# Shaping a minibinder against a PTS EIIA domain

A histidine on a strand of the target offered both a ring to lean on and nitrogens to hydrogen-bond with. Near it lay leucines, a methionine-bearing helix and several polar loops. The target was a PTS EIIA type-2 domain-containing protein from Mammaliicoccus, and the binder was a helical miniprotein of 63 residues.

Target sequence: MNKNLFHEIQTKNTLYQDVIKEIGHQLKKDNTIKSHDNYFQEVLSREKDGNIEIFPEVILPHIQSENILETTIYLIKGKNDLIKWHNKPLKLIVLLNLKPNEDPEVLIEIQTFMRNLAEESYVETLIK

Starting binder: MTEKEKERLRAYRVLQNAMDALGDQLEGRGVSPEEFFKQLAPKFSDPELFDDVVSEVYEEWKQ

Predicted starting complex, target first:
């Protein structure tokens, strides 16, 4: 498993937009994105391109752009309170940041992870 | 909704997002996105149903 690919975060932020700002700051601090402001706009605009809710209270926002310097997957949960998204509580945010021209081995790892997300029991292990 | 219908919808939503995320890079490498996603034998209760969902999502994405 690529140890730099997966990141688990429990956030005190309770609003989706604030969570994305928090992650953007972390990604910029780690030099894994070029622009925090571009990242925030790209993530929020993803919802306009398609439905990111993969099943109740679980969303899969994803960004594939030149702004992404390193591919990462963030598994995000609220620390004390559930995160609110469009006035709905979220149990889990799966945030995928994919750089262009990624290594095939990494694409296979992402695909394996995505396949597992189709299994309710796997998702439950991520939420717990 | 039955458990099979719920399982199909989950697979459909996940595959829509996965195809949207990876499809362009896979095609750029000469890799069929449809075959790529079918290669991982899923723990899906009906593997032929999973393959049908992959094909459906691919055809939608391709348009």
């Amino acid at each position: 498993m690529n140890k730099n690919l997966f990141h688990e975060i429990q956030t005190k932020n309770t609003l989706y937009q604030d969570v994305i700002k928090e992650i953007g700051h972390q990604l910029k601090k780690d030099n894994t994105i070029k622009s925090h402001d571009n990242y925030f706009q790209e993530v929020l605009s993803r919802e306009k391109d398609g439905n990111i809710e993969i099943f109740p209270e679980v969303i899969l926002p994803h960004i594939q752009s030149e702004n992404i310097l390193e591919t990462t997957i963030y598994l995000i949960k609220g620390k004390n309170d559930l995160i609110k998204w469009h006035n709905k509580p979220l149990k889990l945010i799966v945030l995928l940041n994919l750089k262009p021209n990624e290594d095939p081995e990494v694409l296979i790892e992402i695909q394996t992870f995505m396949r597992n997300l189709a299994e309710e029991s796997y998702v439950e292990t991520l939420i717990k | 909704m039955t458990e099979k219908e719920k399982e199909r919808l989950r697979a459909y939503r996940v595959l829509q997002n996965a195809m949207d995320a990876l499809g362009d890079q896979l095609e750029g490498r000469g890799v069929s996105p449809e075959e790529f996603f079918k290669q991982l034998a899923p723990k899906f209760s009906d593997p032929e149903l999973f393959d049908d969902v992959v094909s459906e999502v691919y055809e939608e994405w391709k348009q």

Every structure and every change in binding described here came from computation, and none was checked by measurement. Each candidate was made by swapping binder residues in the current lead, initially the starting design, and was compared with that lead.

## 1. V14A + Q25R

Both swaps fell in the binder's first helix. V14 rested against target I54, M114 and L117, while Q25 touched target L98 and P100 and hydrogen-bonded to the backbone of K99 and E102.

Predicted recognition of the target was far poorer, and the lead stayed. The variant could not be placed with confidence. Alanine may have left a hydrophobic gap, or arginine may have been too long for the loop.

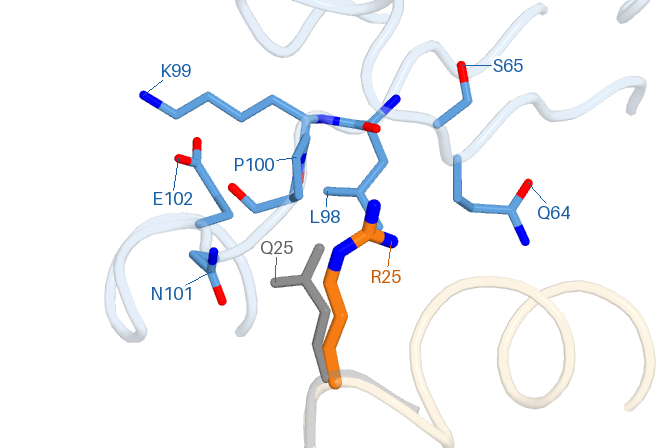
Q25R, laid onto the earlier design's pose near target L98 and K99 to E102, with the old side chain gray, the new one orange and the target blue. Each close-up shows one of several predicted models, with close polar atoms joined by dashes; some don't hold up in repeat predictions, and the text doesn't count them.

## 2. R10K + A41K

R10, in the first helix, lay against target F55 and E120 and hydrogen-bonded to the backbone of A118. A41, in the loop after the second helix, only grazed target R115.

Binding under this pair was predicted to be impaired, so neither was kept. K10 stayed on F55 and formed a salt bridge with E120 but lost the A118 bond, and K41 made a backbone hydrogen bond to R115. A lysine beside that arginine may have been unfavorable, though the swaps were not separated.

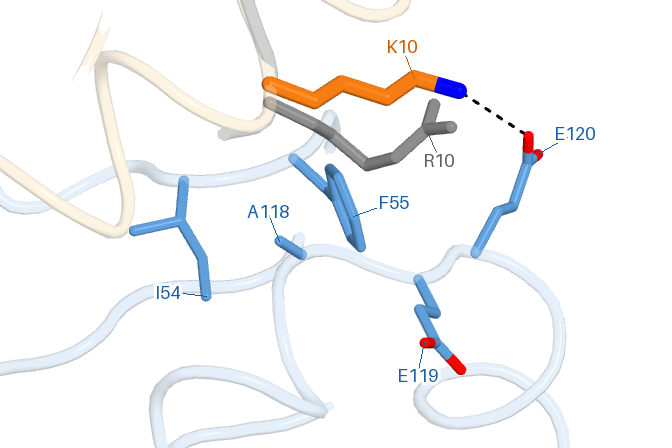
R10K beside target F55, A118 and E120.

## 3. R10N + L22Y + P42D

Alongside R10, this candidate changed L22, which met target L98 and I110 from the first helix, and the loop residue P42, which brushed target R115.

The modelled interaction was weakened, and the lead stood. N10 reached only F55, Y22 kept the leucine's partners and added a hydrogen bond to target Q111, and D42 found no lasting partner. The shorter reach at 10 or a looser loop without proline could have been responsible.

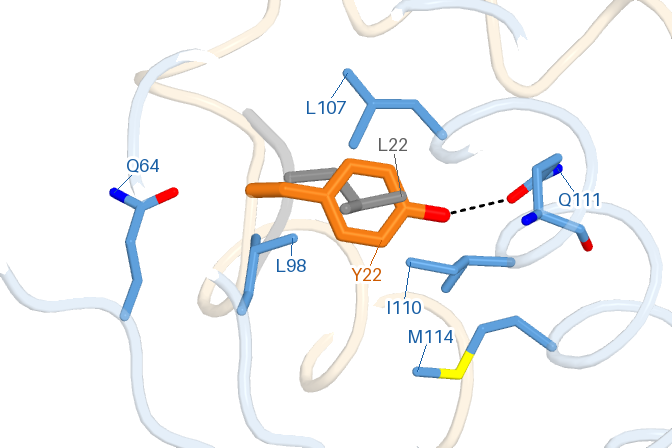
L22Y among target L98, I110 and Q111.

## 4. A21L + L40Q

A21, in the first helix, touched only the target's histidine, H62. L40, in the loop, lay across target Q111, T112 and R115.

Carrying these swaps, the binder was predicted to bind better, and it became the current lead. L21 reached past H62 to target L96, L98 and M114, while Q40 kept Q111 and R115 and hydrogen-bonded to T112. Plausibly leucine filled a hydrophobic hollow and glutamine suited a polar rim, though neither could be credited alone.

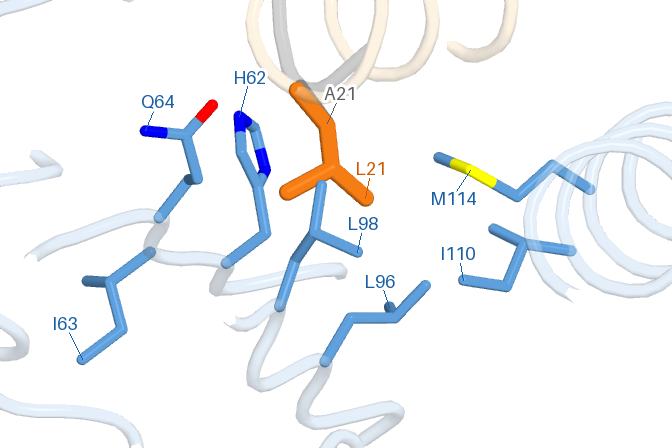
A21L facing target H62, L96, L98 and M114.

## 5. Q25V + R29Y

In the first helix, Q25 hydrogen-bonded to the backbone of target K99, N101 and E102. R29 also bonded to the E102 backbone and touched target P104.

This variant probably bound worse, according to the prediction, and was set aside. Both new side chains contacted target L107, and Y29 retained the E102 bond. Valine's side chain cannot hydrogen-bond, so losing glutamine's hold on the loop was a likely cost.

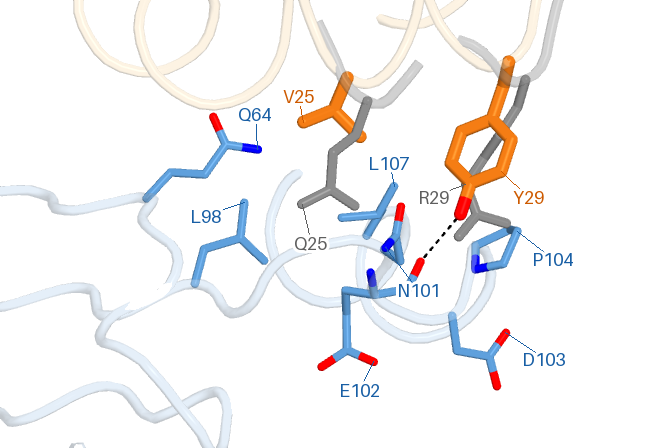
Q25V + R29Y near target N101, E102, P104 and L107.

## 6. A18S + A41I + F50W

A18, in the first helix, sat against target M114. A41 skimmed target R115 from the loop, and F50 leaned on it from the third helix.

Grafting these onto the lead improved its predicted grip, and all three were carried forward. S18 kept M114 and added a hydrogen bond to target Q111, I41 remained marginal, and W50 stayed on R115. Binder P42 also gained contact with target E119. The larger indole may have made a better face for arginine, but this candidate isolated nothing.

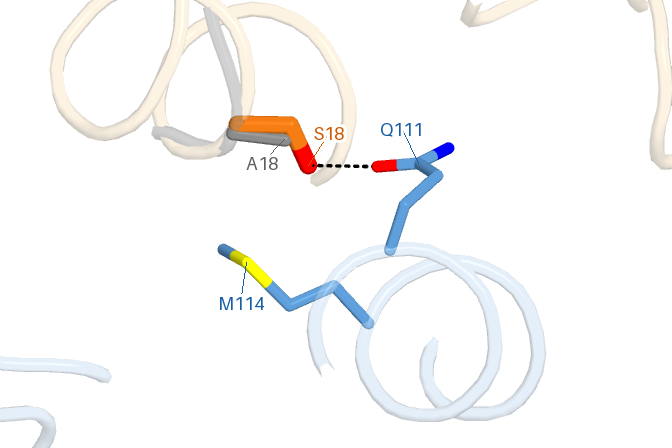
A18S beside target Q111 and M114.

## 7. A11V + W50F

A11, in the first helix, made only glancing contact with target A118. The other swap returned W50, against target R115, to phenylalanine.

Recognition was computed to be poorer, so the lead kept its tryptophan. V11 and F50 had the same partners as their predecessors, but binder P42 and K43 lost their contacts with target E119. The larger ring may have helped position that loop, although valine could also have disturbed the fit.

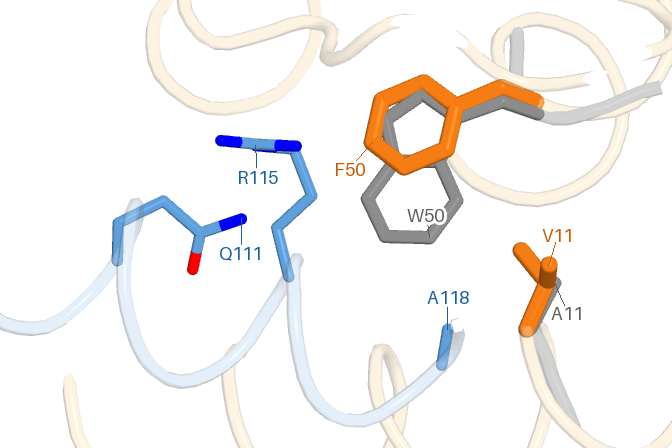
A11V + W50F with target Q111, R115 and A118.

## 8. R13K + S18A + D52E

R13, in the first helix, lay along target I54, and S18 touched target M114 and bonded to Q111. D52, in the third helix, had no consistent target partner.

Predicted binding was about preserved, and the lead was unchanged. K13 still met I54, A18 kept M114 without the hydrogen bond, and E52 stayed clear of the target. Lysine's aliphatic stem apparently served as well as arginine's, and the serine bond looked dispensable.

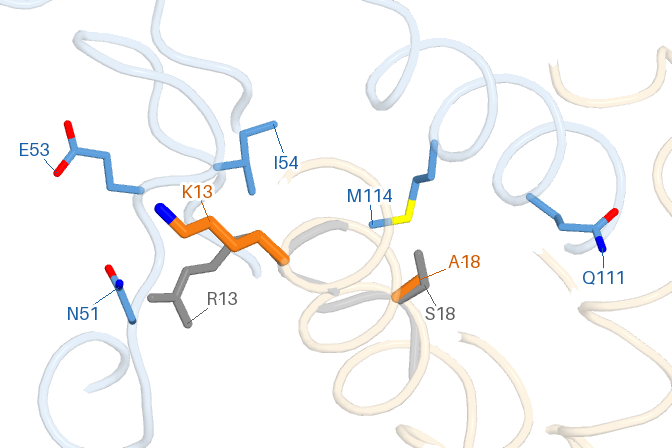
R13K + S18A near target I54, Q111 and M114.

## 9. R13K + Q25V

Here the swap at R13, beside target I54, was paired with replacing Q25, which touched target P100 and bonded to the K99 and E102 backbone.

The interaction was predicted to be weakened, and the candidate was dropped. K13 held I54, whereas V25 lost the loop and met target Q64. Since R13K had just been tolerated, the missing glutamine bonds were the likelier cause.

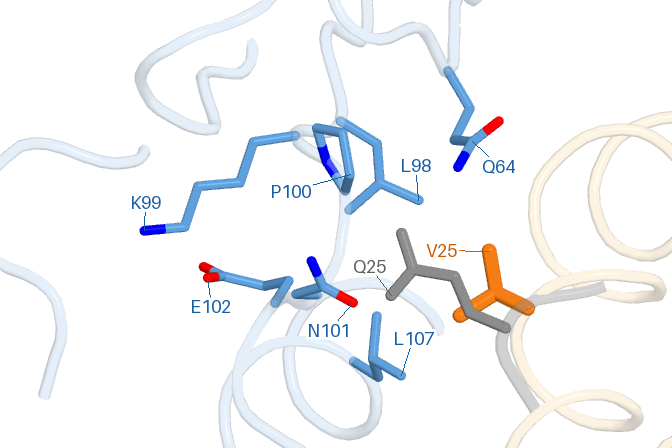
Q25V beside target Q64, K99, P100 and E102.

## 10. S18A + G28E

S18 contacted target Q111 and M114. G28, late in the first helix, had no regular contact with the target.

With these swaps the binder was expected to bind much like the lead, which was retained. A18 stayed on M114, and E28 just reached target N101. Position 28 seemed too peripheral for the added charge to matter.

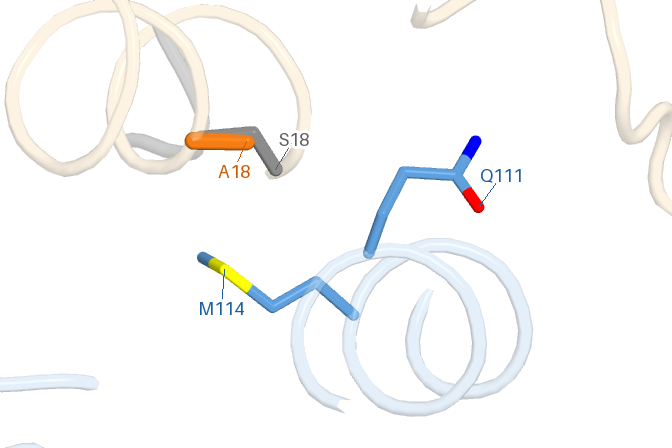
S18A next to target Q111 and M114.

## 11. S18A + R29K + Q40E

Besides S18 at target Q111 and M114, this candidate changed R29, bonded to the backbone of target N101 and E102, and Q40, bonded to target T112.

The variant probably bound about equally, by prediction, and did not replace the lead. A18 kept M114, K29 bonded to N101 and the E102 backbone while touching target L107, and E40 traded T112 for a salt bridge with target R115. One polar contact appeared to stand in for another.

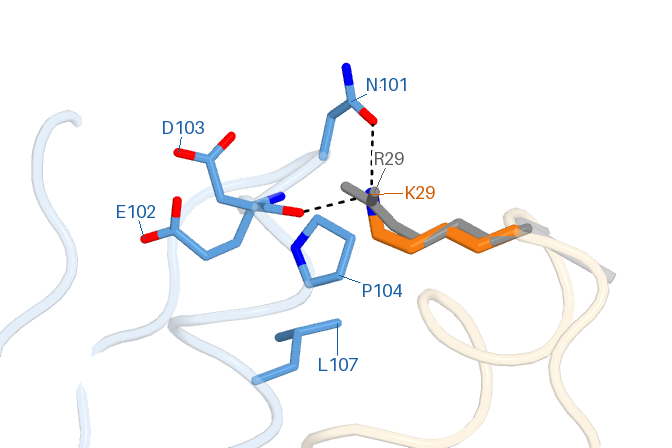
R29K near target N101, E102 and L107.

## 12. R13K + S18A

These first-helix swaps now came without a third, replacing R13 at target I54 and S18 at target Q111 and M114.

Grafting them on left the modelled grip essentially unchanged, and the lead remained. K13 kept I54 and A18 kept M114. The Q111 bond again seemed expendable, suggesting that candidate 6 had owed more to A41I or F50W.

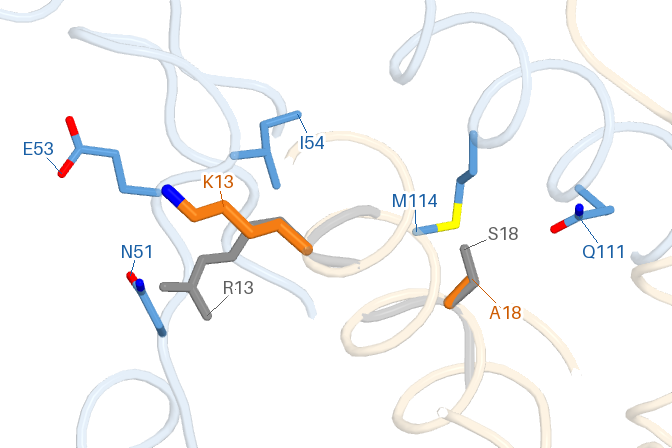
R13K + S18A with target I54, Q111 and M114.

## 13. R13Q + L26D

R13 ran alongside target I54. L26, further along the first helix, touched target L107 only lightly.

Predicted recognition was far poorer, and both swaps were discarded. Q13 still met I54, D26 had no stable partner, and binder N17, S18 and R29 each lost hydrogen bonding to the target. The direct contacts hardly explained so large a drop. Aspartate, a poor helix former, may have unsettled a site suited to leucine, though losing the charge at 13 could have contributed.

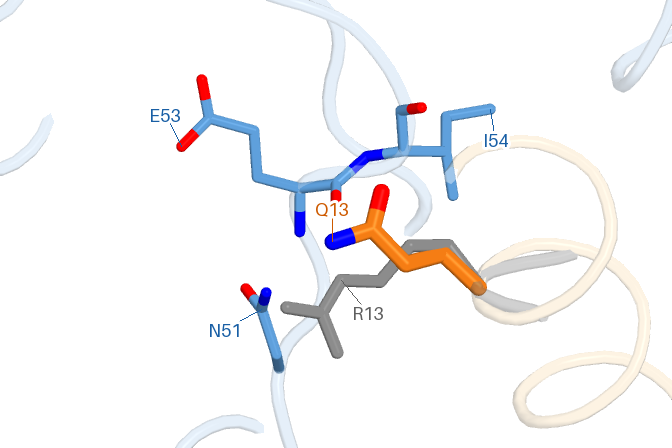
R13Q beside target N51, E53 and I54.

## 14. F37W + P42A

F37, in the second helix, rested on target Q111. P42 by now lay against target R115 and E119.

Computed binding was impaired, leaving the lead in place. W37 spread over target Q111, M114 and R115, but A42 lost the proline's contacts, and binder S18 and L22 parted from Q111. The bigger ring may have crowded its neighbors, or the loop may have needed proline's rigidity.

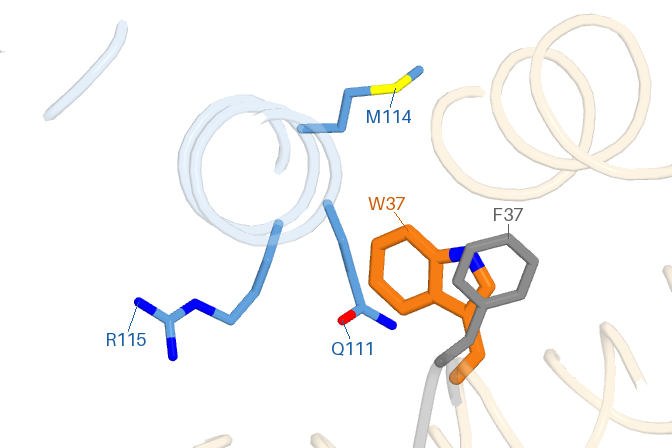
F37W against target Q111, M114 and R115.

## 15. Q40L + I41M + P42F

These swaps ran consecutively through the loop. Q40 bonded to target T112, I41 grazed target R115, and P42 met R115 and E119.

The predicted interaction was greatly weakened, and none was kept. L40 touched target Q111 and made a backbone bond to R115, while M41 and F42 only skimmed R115. Binder K43 lost its backbone bond to E119. Hydrophobic bulk seemed a poor substitute for the loop's shape and polar contacts, and this was another setback involving P42.

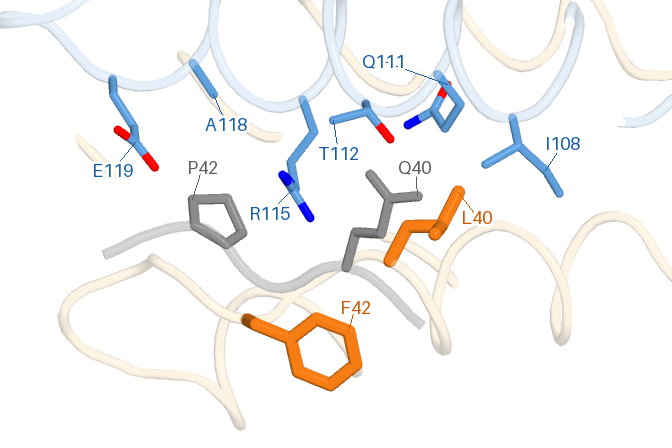
Q40L + P42F near target Q111, T112, R115 and E119.

## 16. R10Y + N17M

In the first helix, R10 touched target F55 and bonded to the A118 backbone. N17 touched target L60 and hydrogen-bonded to R46, H62 and the N51 backbone.

Carrying both, the binder was predicted to bind about like the lead, which stayed. Y10 lay against target F55 and E120, and M17 stretched along target N51 to I54, L60 and H62. Broader packing may have offset the lost hydrogen bonds, or one swap may have masked the other.

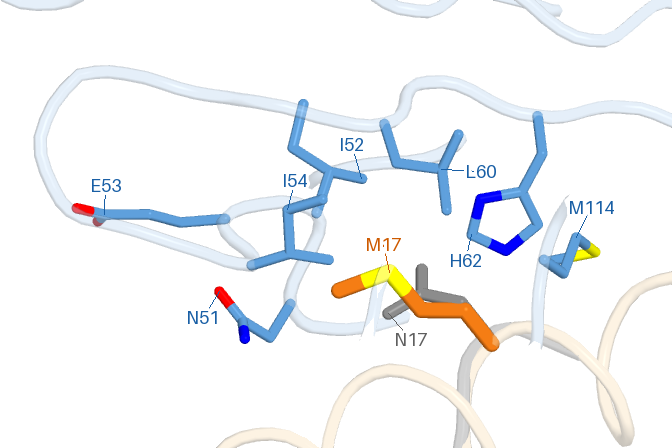
N17M among target N51 to I54, L60 and H62.

## 17. S18W + Q25V

S18 sat close against target Q111 and M114, and Q25 held the backbone of target K99 and E102.

By prediction this variant probably bound far worse, and it was not kept. No reliable placement emerged. Q25V had appeared in milder setbacks, so tryptophan likely added a clash where only small residues had fitted.

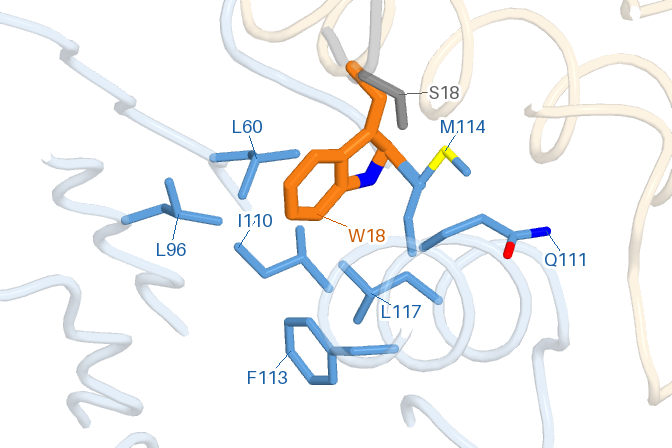
S18W surrounded by target L96, I110, Q111, M114 and L117.

## What this target wanted

The best design was candidate 6, carrying A18S + A21L + L40Q + A41I + F50W. It was predicted to bind far better than the start, with a confidently modelled interface.

Final binder: MTEKEKERLRAYRVLQNSMDLLGDQLEGRGVSPEEFFKQQIPKFSDPELWDDVVSEVYEEWKQ

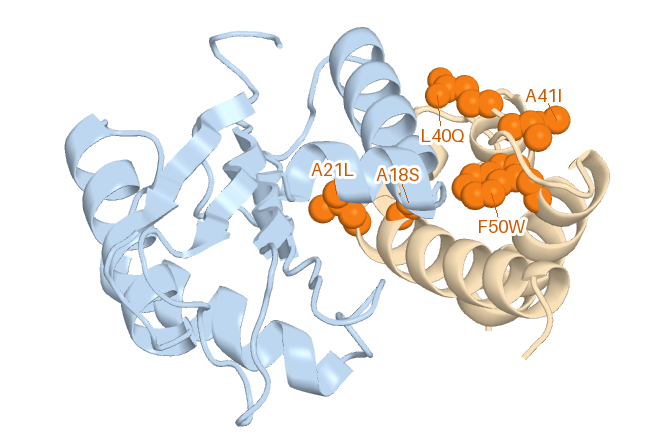
The final complex, with the target pale blue, the binder pale orange and the side chains that differ from the start as orange spheres.

The predictions favored a first helix with a hydrophobic center: binder V14 against target I54, M114 and L117, L21 against target H62, L96, L98 and M114, and L22 against target I110. Between them, position 18 suited a small residue, serine or alanine.

Polar residues flanked that center. Binder N17 and D20 engaged target R46 and H62, though methionine at 17 was tolerated alongside tyrosine at 10. Glutamine at 25 and arginine or lysine at 29 held the target's K99 to E102 loop, and either basic residue served at 13.

Along the target's helix, the predictions favored binder F36 and F37 at target Q111, glutamine or glutamate at 40, proline at 42, and tryptophan at 50 against target R115. They argued against bulk at 18, aspartate at 26, and replacing Q25 or P42. Because swaps always came in groups, each of these preferences remained an inference.